Scientist: The target is D,D-heptose 1,7-bisphosphate phosphatase, with this sequence: MADKISAVFLDRDGVVNKKIEMDYVKKWDEFEFLPDAISAIKLINDKNIPVYLITNQSGIGRGKMTQKALDIVHQKMGGALAKEGAHIDEIFVCPHAPEDNCDCRKPKPGLLLQAKEKYPEIDFKNSWFIGDSQIDVEAGKAVGCRTYLLKTSESLMKVVESLNL

The starting minibinder is: MFRRLAFRRAMALLYMGPSEDAEEVKRRAEAMARDPGSVTPERIREIVALLERKEREAGSEPAREWYGNLRRAFEEVLREYEEEERRRRQ

Predicted structure:
């Protein structure tokens, strides 16, 4: 059995960028990378392991922001990553409010299944899902990922260094 | 495959942008991704030229910044080919 890690899935808010209490990142001014997040992503990139974001963005479904606004945030995030030689291979977004009863919002695994559909080489049992919320752990376990619940006191870089990638 | 990291970075950035504005670039890059043996400096230069034009003609600062970042990403792909060629001559 090959033990090489197939993919790393990351939550966005609280893992890559600072979470805004009781609100959304709606524009670039409100986006702040967490310390060492770019370095952690670059470390995964340098191991030639794909990195995918799996993110609930219910601000869209609730009418608090537009898809176009989110696209601009992600474009600028990608540019900042690229300046440091890092990248996120793709971002999978659930735009729905919880009351929409969609199939994609975490803790349901729909976004992970979308990633697998687009990238069939993903092997969930040899993949990590790192998130800051129990809904991330539940979504990852639903498809058989290894899961890590990131504490607010932990740096993503230290966690990634501790994984056997 | 590992020596194609710059190409993967360029594709990652391409997918973060609005697809309509860069559809021709996306079409060309995806064709090369499906057939890695088809990736050549000439094809990359063609993409860079398209991106240069899009960057000049961009109607907003976010679009201009994105096309510029994307152009630089594909220029890095070209530099990887050039670096490999130089190593082979030593």
């Amino acid at each position: 059995m090959a033990d090489k890690i197939s993919a790393v899935f990351l939550d966005r808010d609280g893992v890559v960028n600072k979470k805004i209490e009781m609100d959304y990142v709606k524009k670039w001014d409100e986006f702040e990378f967490l310390p060492d997040a770019i370095s952690a992503i670059k470390l995964i990139n340098d191991k030639n392991i794909p990195v995918y974001l799996i993110t609930n963005q219910s601000g869209i479904g609730r009418g608090k922001m537009t898809q176009k606004a989110l696209d601009i945030v992600h474009q600028k995030m990608g540019g900042a990553l690229a300046k440091e030689g890092a990248h996120i291979d793709e971002i999978f977004v659930c735009p729905h409010a919880p009351e929409d009863n969609c199939d994609c919002r975490k803790p349901k695994p729909g976004l992970l299944l979308q990633a697998k559909e687009k990238y069939p080489e993903i092997d969930f049992k040899n993949s990590w899902f790192i998130g800051d919320s129990q809904i991330d752990v539940e979504a990852g376990k639903a498809v058989g990922c290894r899961t890590y619940l990131l504490k607010t006191s932990e740096s993503l870089m230290k966690v990634v260094e501790s994984l056997n990638l | 495959m590992f020596r194609r990291l710059a190409f993967r970075r360029a594709m990652a950035l391409l997918y973060m942008g609005p697809s309509e504005d860069a559809e021709e670039v996306k079409r060309r890059a995806e064709a090369m991704a499906r057939d890695p043996g088809s990736v050549t400096p000439e094809r990359i230069r063609e993409i860079v030229a398209l991106l240069e034009r899009k960057e000049r003609e961009a109607g907003s600062e976010p679009a201009r910044e994105w096309y510029g970042n994307l152009r630089r990403a594909f220029e890095e792909v070209l530099r990887e080919y050039e670096e490999e060629e130089r190593r082979r001559r030593q």

Colleague: All structures and effects of sequence changes here are inferred from computer predictions, not measured.

Scientist: What does Tyr15Asp/Met16Asp do? The binder's Tyr15 grazes the target's Lys118 and Tyr119, while Met16 rests against target Gly78, Ile88 and Ile91.

Colleague: It is predicted to diminish binding sharply, leaving no reliable docked structure. A charged aspartate probably suits the two greasy isoleucines poorly, though either swap could contribute.

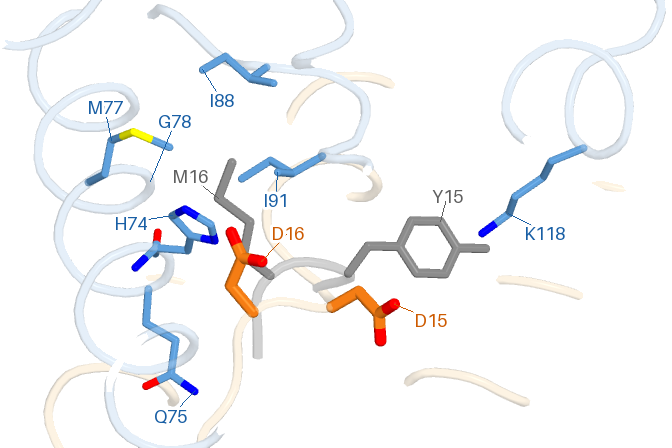
Tyr15Asp/Met16Asp overlaid on the earlier pose near target Ile88, Ile91 and Lys118, with old side chains gray, new ones orange and target residues blue. Each close-up shows one of several predicted models, with close polar atoms joined by dashes; the description keeps to bonds found in a majority of the models.

Scientist: And Leu5Glu/Leu13Asp/Met16Ala? Leu5 lies against target Asn45, Leu13 against Gly78, and Met16 against Gly78 and the isoleucines.

Colleague: Predicted binding diminishes greatly, and the binder finds no clear placement. Three sizeable nonpolar side chains become charged or small, which likely removes too much packing. The starting design remains the baseline.

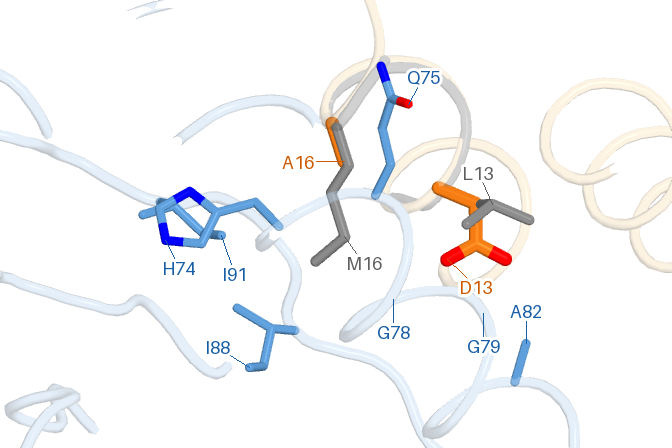
Leu13Asp/Met16Ala superimposed on the earlier pose beside target Gly78, Ala82, Ile88 and Ile91.

Scientist: The binder's Trp66 leans on target Gln75. What about Trp66Arg?

Colleague: That is predicted to boost binding greatly and becomes the baseline. Arg66 still leans on Gln75. Elsewhere, binder Arg8 gains a hydrogen bond to the target's Ile49 backbone, Leu13 reaches target Ala82, and Tyr15 meets target Glu90, while Met16 leaves Gly78. Perhaps a flexible side chain in place of the bulky ring lets the binder's first helix settle better.

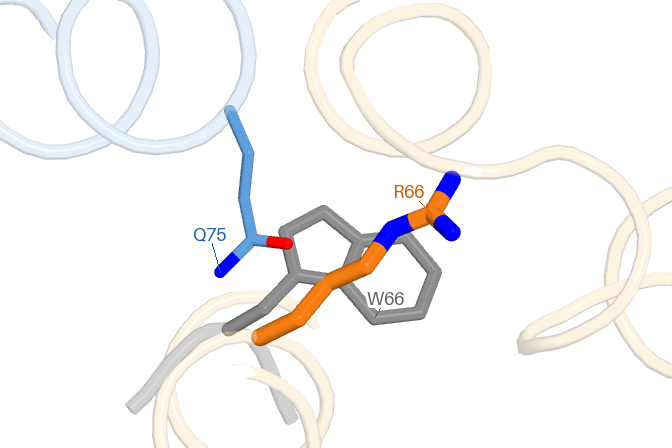
Trp66Arg beside target Gln75.

Scientist: How does Phe2Ile/Pro62Val fare? Phe2 has no lasting target contact, and Pro62 makes a backbone hydrogen bond with target Gln75.

Colleague: A clear boost in binding is predicted, so both swaps join the baseline. Val62 keeps that bond and adds packing against target Ile72, although Arg8 loses a hydrogen bond to target His87 and Pro18 leaves Ile72. Ile2 stays off the target. Valine meeting isoleucine is a plausible reason, but neither swap appears alone.

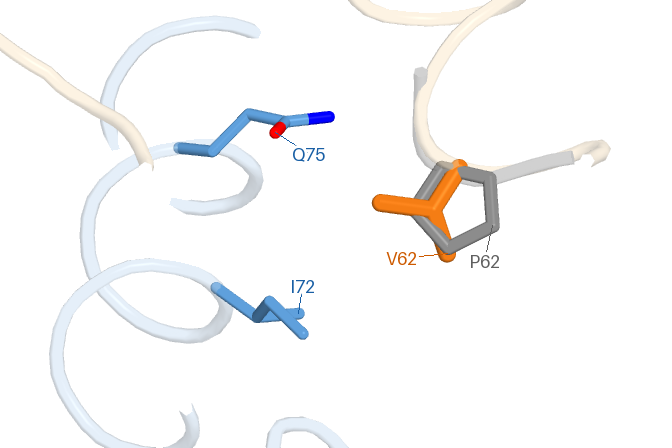
Pro62Val next to target Ile72 and Gln75.

Scientist: Consider Arg9Phe/Met16Ala/Val62Pro. Arg9 hydrogen-bonds to the target's Gly85 backbone and lies on His87. Met16 now touches target Met77, Ile88 and Ile91, and Val62 touches Ile72 and Gln75.

Colleague: Together they are expected to diminish binding severely, with no dependable complex. Phenylalanine cannot donate arginine's hydrogen bond, and alanine is probably too short for the nonpolar patch. Proline at 62 docks in earlier designs, so it seems an unlikely sole cause.

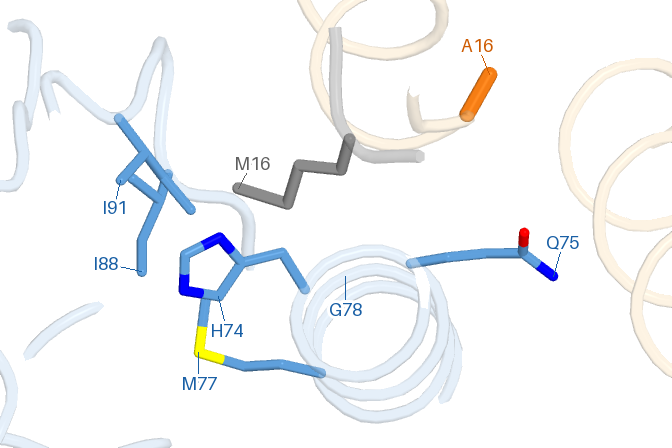
Met16Ala placed on the earlier pose near target Met77, Ile88 and Ile91.

Scientist: What of Arg9Pro/Met16Gln/Arg66Leu? The old residues contact target Gly85 and His87, that nonpolar patch, and Gln75, respectively.

Colleague: This variant is predicted to diminish binding. Pro9 keeps His87 but loses the hydrogen bond, and Leu66 stays on Gln75. Gln16 touches target His74 and Ile91 and hydrogen-bonds to the Ile88 backbone, so a long, neutral residue can apparently fit there. Proline may strain the helix, and lost contacts, including Arg8 with target Asn48 and Val62 with Ile72, may also matter.

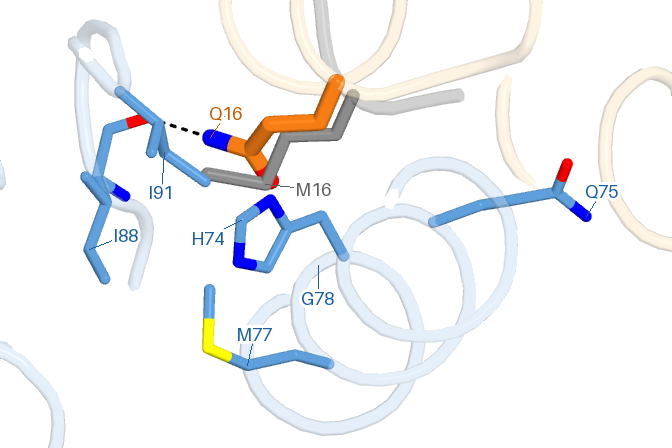
Met16Gln among target His74, Met77, Ile88 and Ile91.

Scientist: And Pro18Ile/Glu20Trp? Pro18 sits against target Asp71, and Glu20 forms a salt bridge with target Lys68.

Colleague: Binding is diminished in the prediction. Ile18 shifts to target Ile72 and Arg9 gains packing on Gly85, but Trp20 finds no stable partner. The missing charge pair may outweigh those contacts.

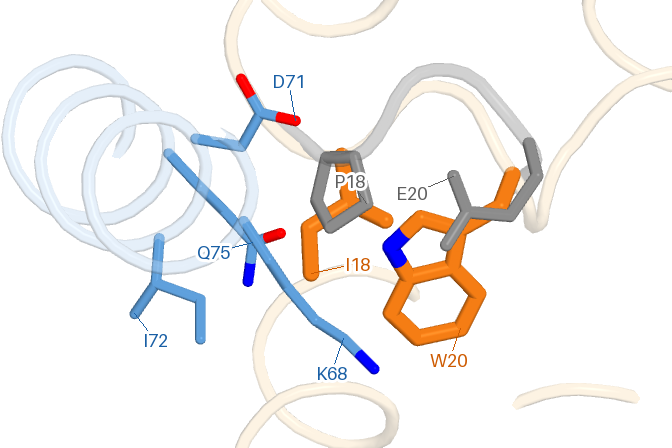
Pro18Ile/Glu20Trp near target Lys68, Asp71 and Ile72.

Scientist: Glu65 forms a salt bridge with target Lys76, and its neighbor Arg66 rests on Gln75. What happens with Glu65Tyr/Arg66Gln?

Colleague: The pair is predicted to diminish binding heavily, and the docking becomes uncertain. Removing both charges probably loosens the fourth helix's hold on the target, though the two effects cannot be separated.

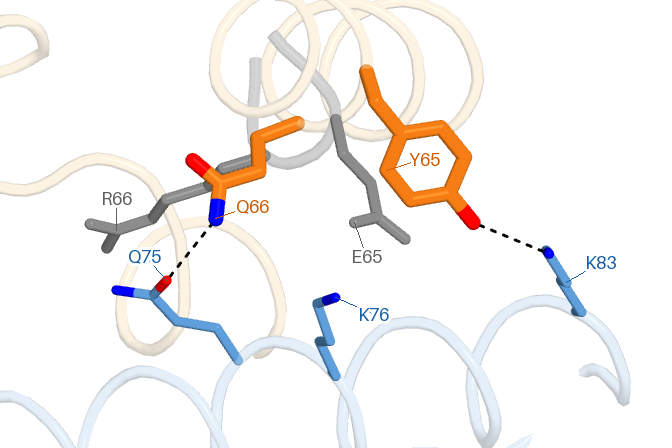
Glu65Tyr/Arg66Gln beside target Gln75 and Lys76.

Scientist: What about Ala12Leu? The alanine nestles against target His87 and Asp89.

Colleague: By itself, it greatly diminishes predicted binding, and no convincing arrangement emerges. The first helix likely passes too close to the target here to accommodate leucine.

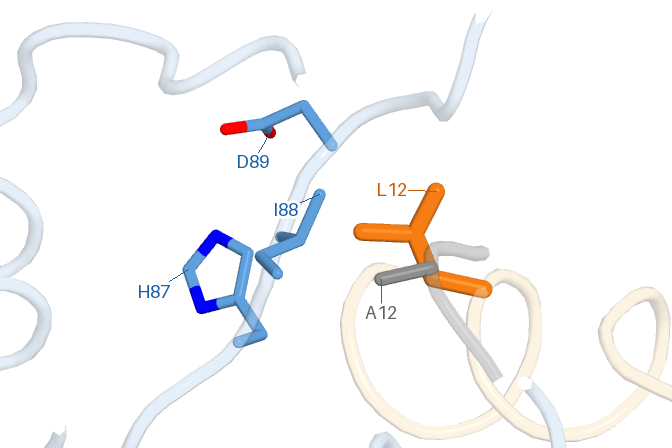
Ala12Leu by target His87, Ile88 and Asp89.

Scientist: Take Arg8Gln/Pro18Ala/Glu65Gly. Arg8 hydrogen-bonds to target Asn48 and the Ile49 backbone, lies on His87 and forms a salt bridge with Asp89. Pro18 touches Asp71, and Glu65 pairs with Lys76.

Colleague: Expect binding to diminish steeply, with no trustworthy fit. Neither salt bridge can survive these swaps, and glycine may also weaken the fourth helix.

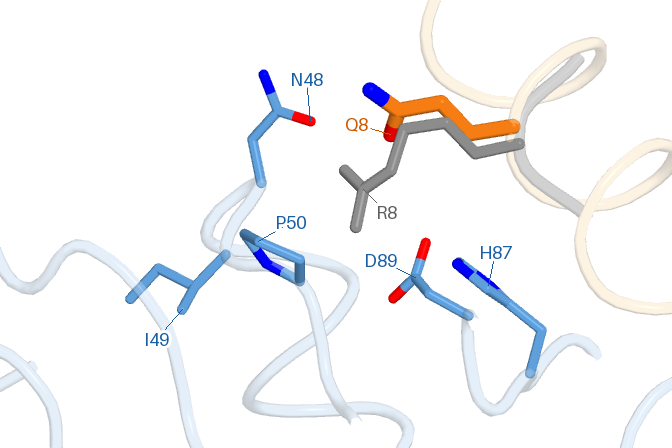
Arg8Gln overlaid on the earlier pose near target Asn48, Ile49, His87 and Asp89.

Scientist: And Arg8Met/Arg66Met, replacing the arginine in that polar network and the one on target Gln75?

Colleague: This is predicted to diminish binding markedly. Met66 still contacts Gln75, but Met8 only brushes His87 and Asp89. The binder also loses packing on target Asp89, Glu90 and Met77, while gaining some on Gly78 and Gly85. Methionine offers length without charge or hydrogen-bond donors, so position 8 is the likelier cause.

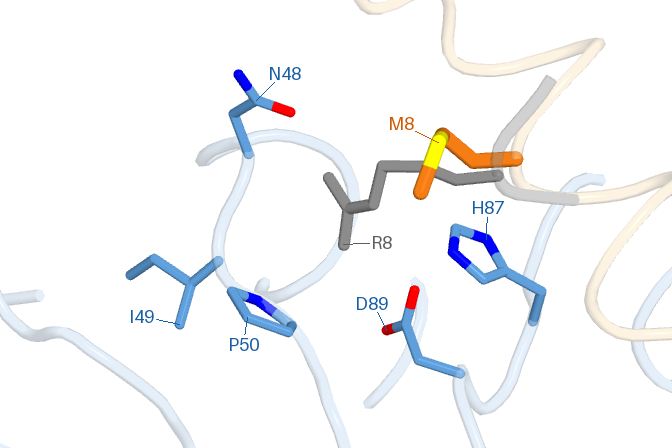
Arg8Met beside target Asn48, Ile49, His87 and Asp89.

Scientist: What does Arg3Asn do? Arg3 only skims target Asn48.

Colleague: Predicted binding is essentially unchanged, and the baseline keeps arginine. Asn3 skims the same residue, suggesting this loop position contributes little here.

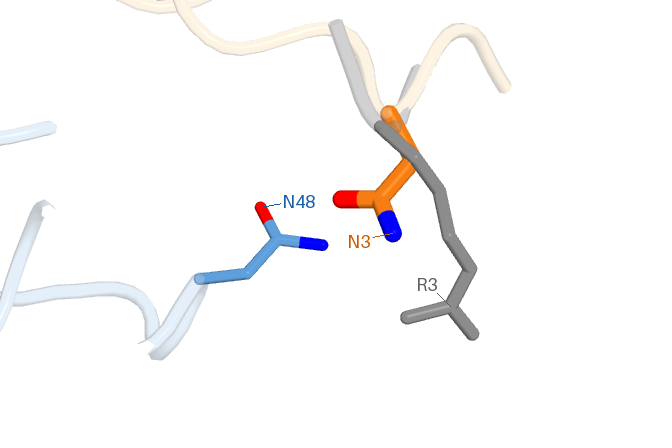
Arg3Asn near target Asn48.

Scientist: How about Arg9Tyr/Pro18Asp/Arg66Leu? Arg9 contacts target Gly85 and His87, Pro18 contacts Asp71, and Arg66 contacts Gln75.

Colleague: These swaps are predicted to diminish binding drastically, leaving the binder's position unresolved. Asp18 may repel the target's Asp71, and tyrosine may be unable to reproduce arginine's backbone bond. Leu66 docks in an earlier variant, so it probably isn't the whole explanation.

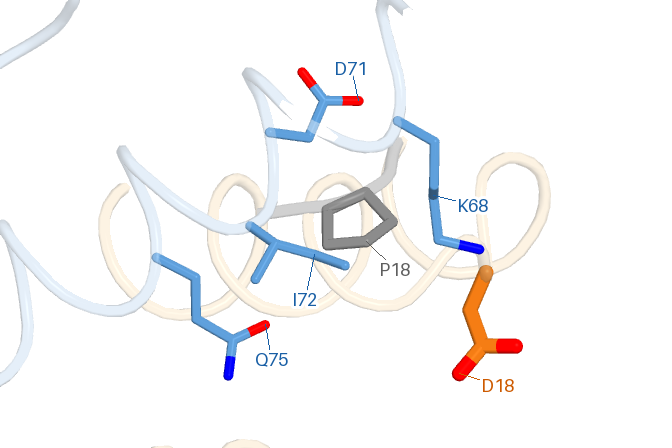
Pro18Asp superimposed on the earlier pose near target Lys68, Asp71 and Ile72.

Scientist: What happens with Ala12Gly/Lys26Leu/Leu50Glu? Ala12 sits against target His87 and Asp89, while the other two make no consistent target contact.

Colleague: The trio is predicted to boost binding and becomes the baseline. Gly12 lightly touches target Ile88 and Asp89, Leu26 and Glu50 remain off the interface, and binder Glu30 gains a salt bridge with target Lys118. Glycine may permit a closer approach, consistent with leucine's result there, but the other swaps could act through the binder's fold.

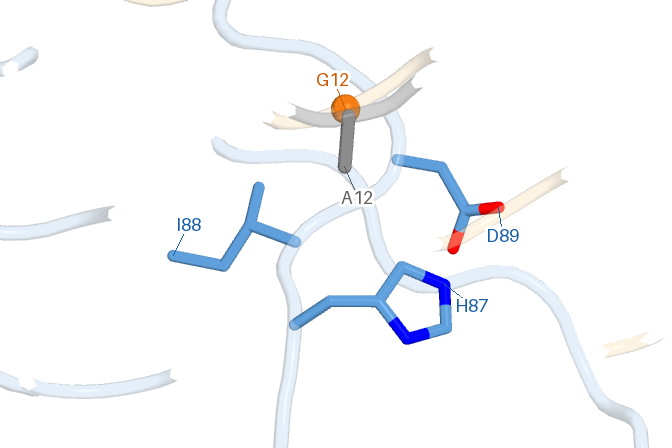
Ala12Gly beside target His87, Ile88 and Asp89.

Scientist: And Leu13Val/Ser19Asn/Glu20Lys? Leu13 covers target Gly78 and Ala82, Ser19 has no regular partner, and Glu20 pairs with target Lys68.

Colleague: The prediction is for greatly diminished binding. None of the new residues holds a target contact, and Pro18 moves from Lys68 to Gln75. Valine is probably too short to reach, while Lys20 replaces attraction to Lys68 with likely repulsion.

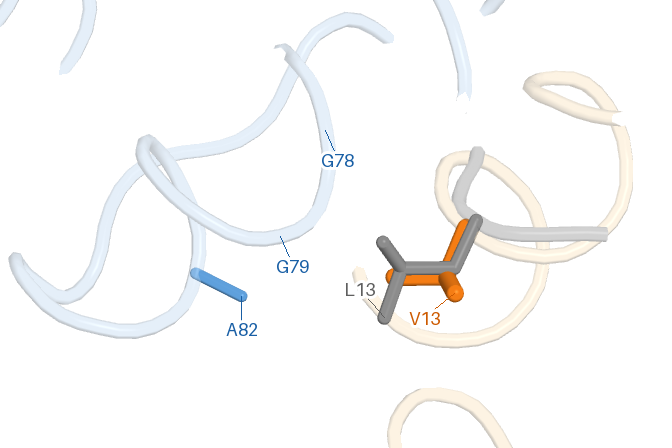
Leu13Val near target Gly78, Gly79 and Ala82.

Scientist: Which design is best overall?

Colleague: The one carrying Phe2Ile/Ala12Gly/Lys26Leu/Leu50Glu/Pro62Val/Trp66Arg, which has a confidently modelled interface and far better predicted binding than the start: MIRRLAFRRAMGLLYMGPSEDAEEVLRRAEAMARDPGSVTPERIREIVAELERKEREAGSEVARERYGNLRRAFEEVLREYEEEERRRRQ

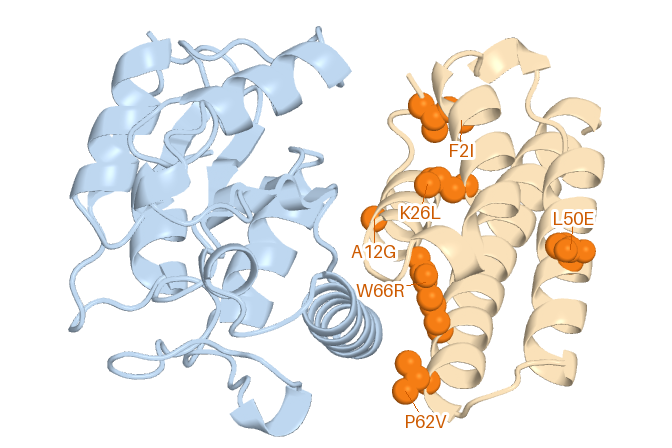
The final complex, with the target pale blue, the binder pale orange and side chains that differ from the start as orange spheres.

Scientist: So what does this target want from a binder?

Colleague: The predictions favor a first helix with Arg8 engaging the target's Asn48, Ile49 backbone and Asp89, Arg9 bonding to the Gly85 backbone, and a tiny residue at 12. Nonpolar packing comes from binder Leu13 on target Gly78 and Ala82, and from Met16 on His74, Met77, Ile88 and Ile91. On the fourth helix, they favor Val62 against target Ile72 and arginine over tryptophan at 66 against Gln75. Binder glutamates 20, 30 and 65 meet target lysines 68, 118 and 76.

They disfavor bulk at 12, short or acidic residues at 13 and 16, and losing the arginines at 8 and 9 or the glutamates at 20 and 65. Only the preferences at 12 and 66 have support from single swaps, so the rest are more tentative.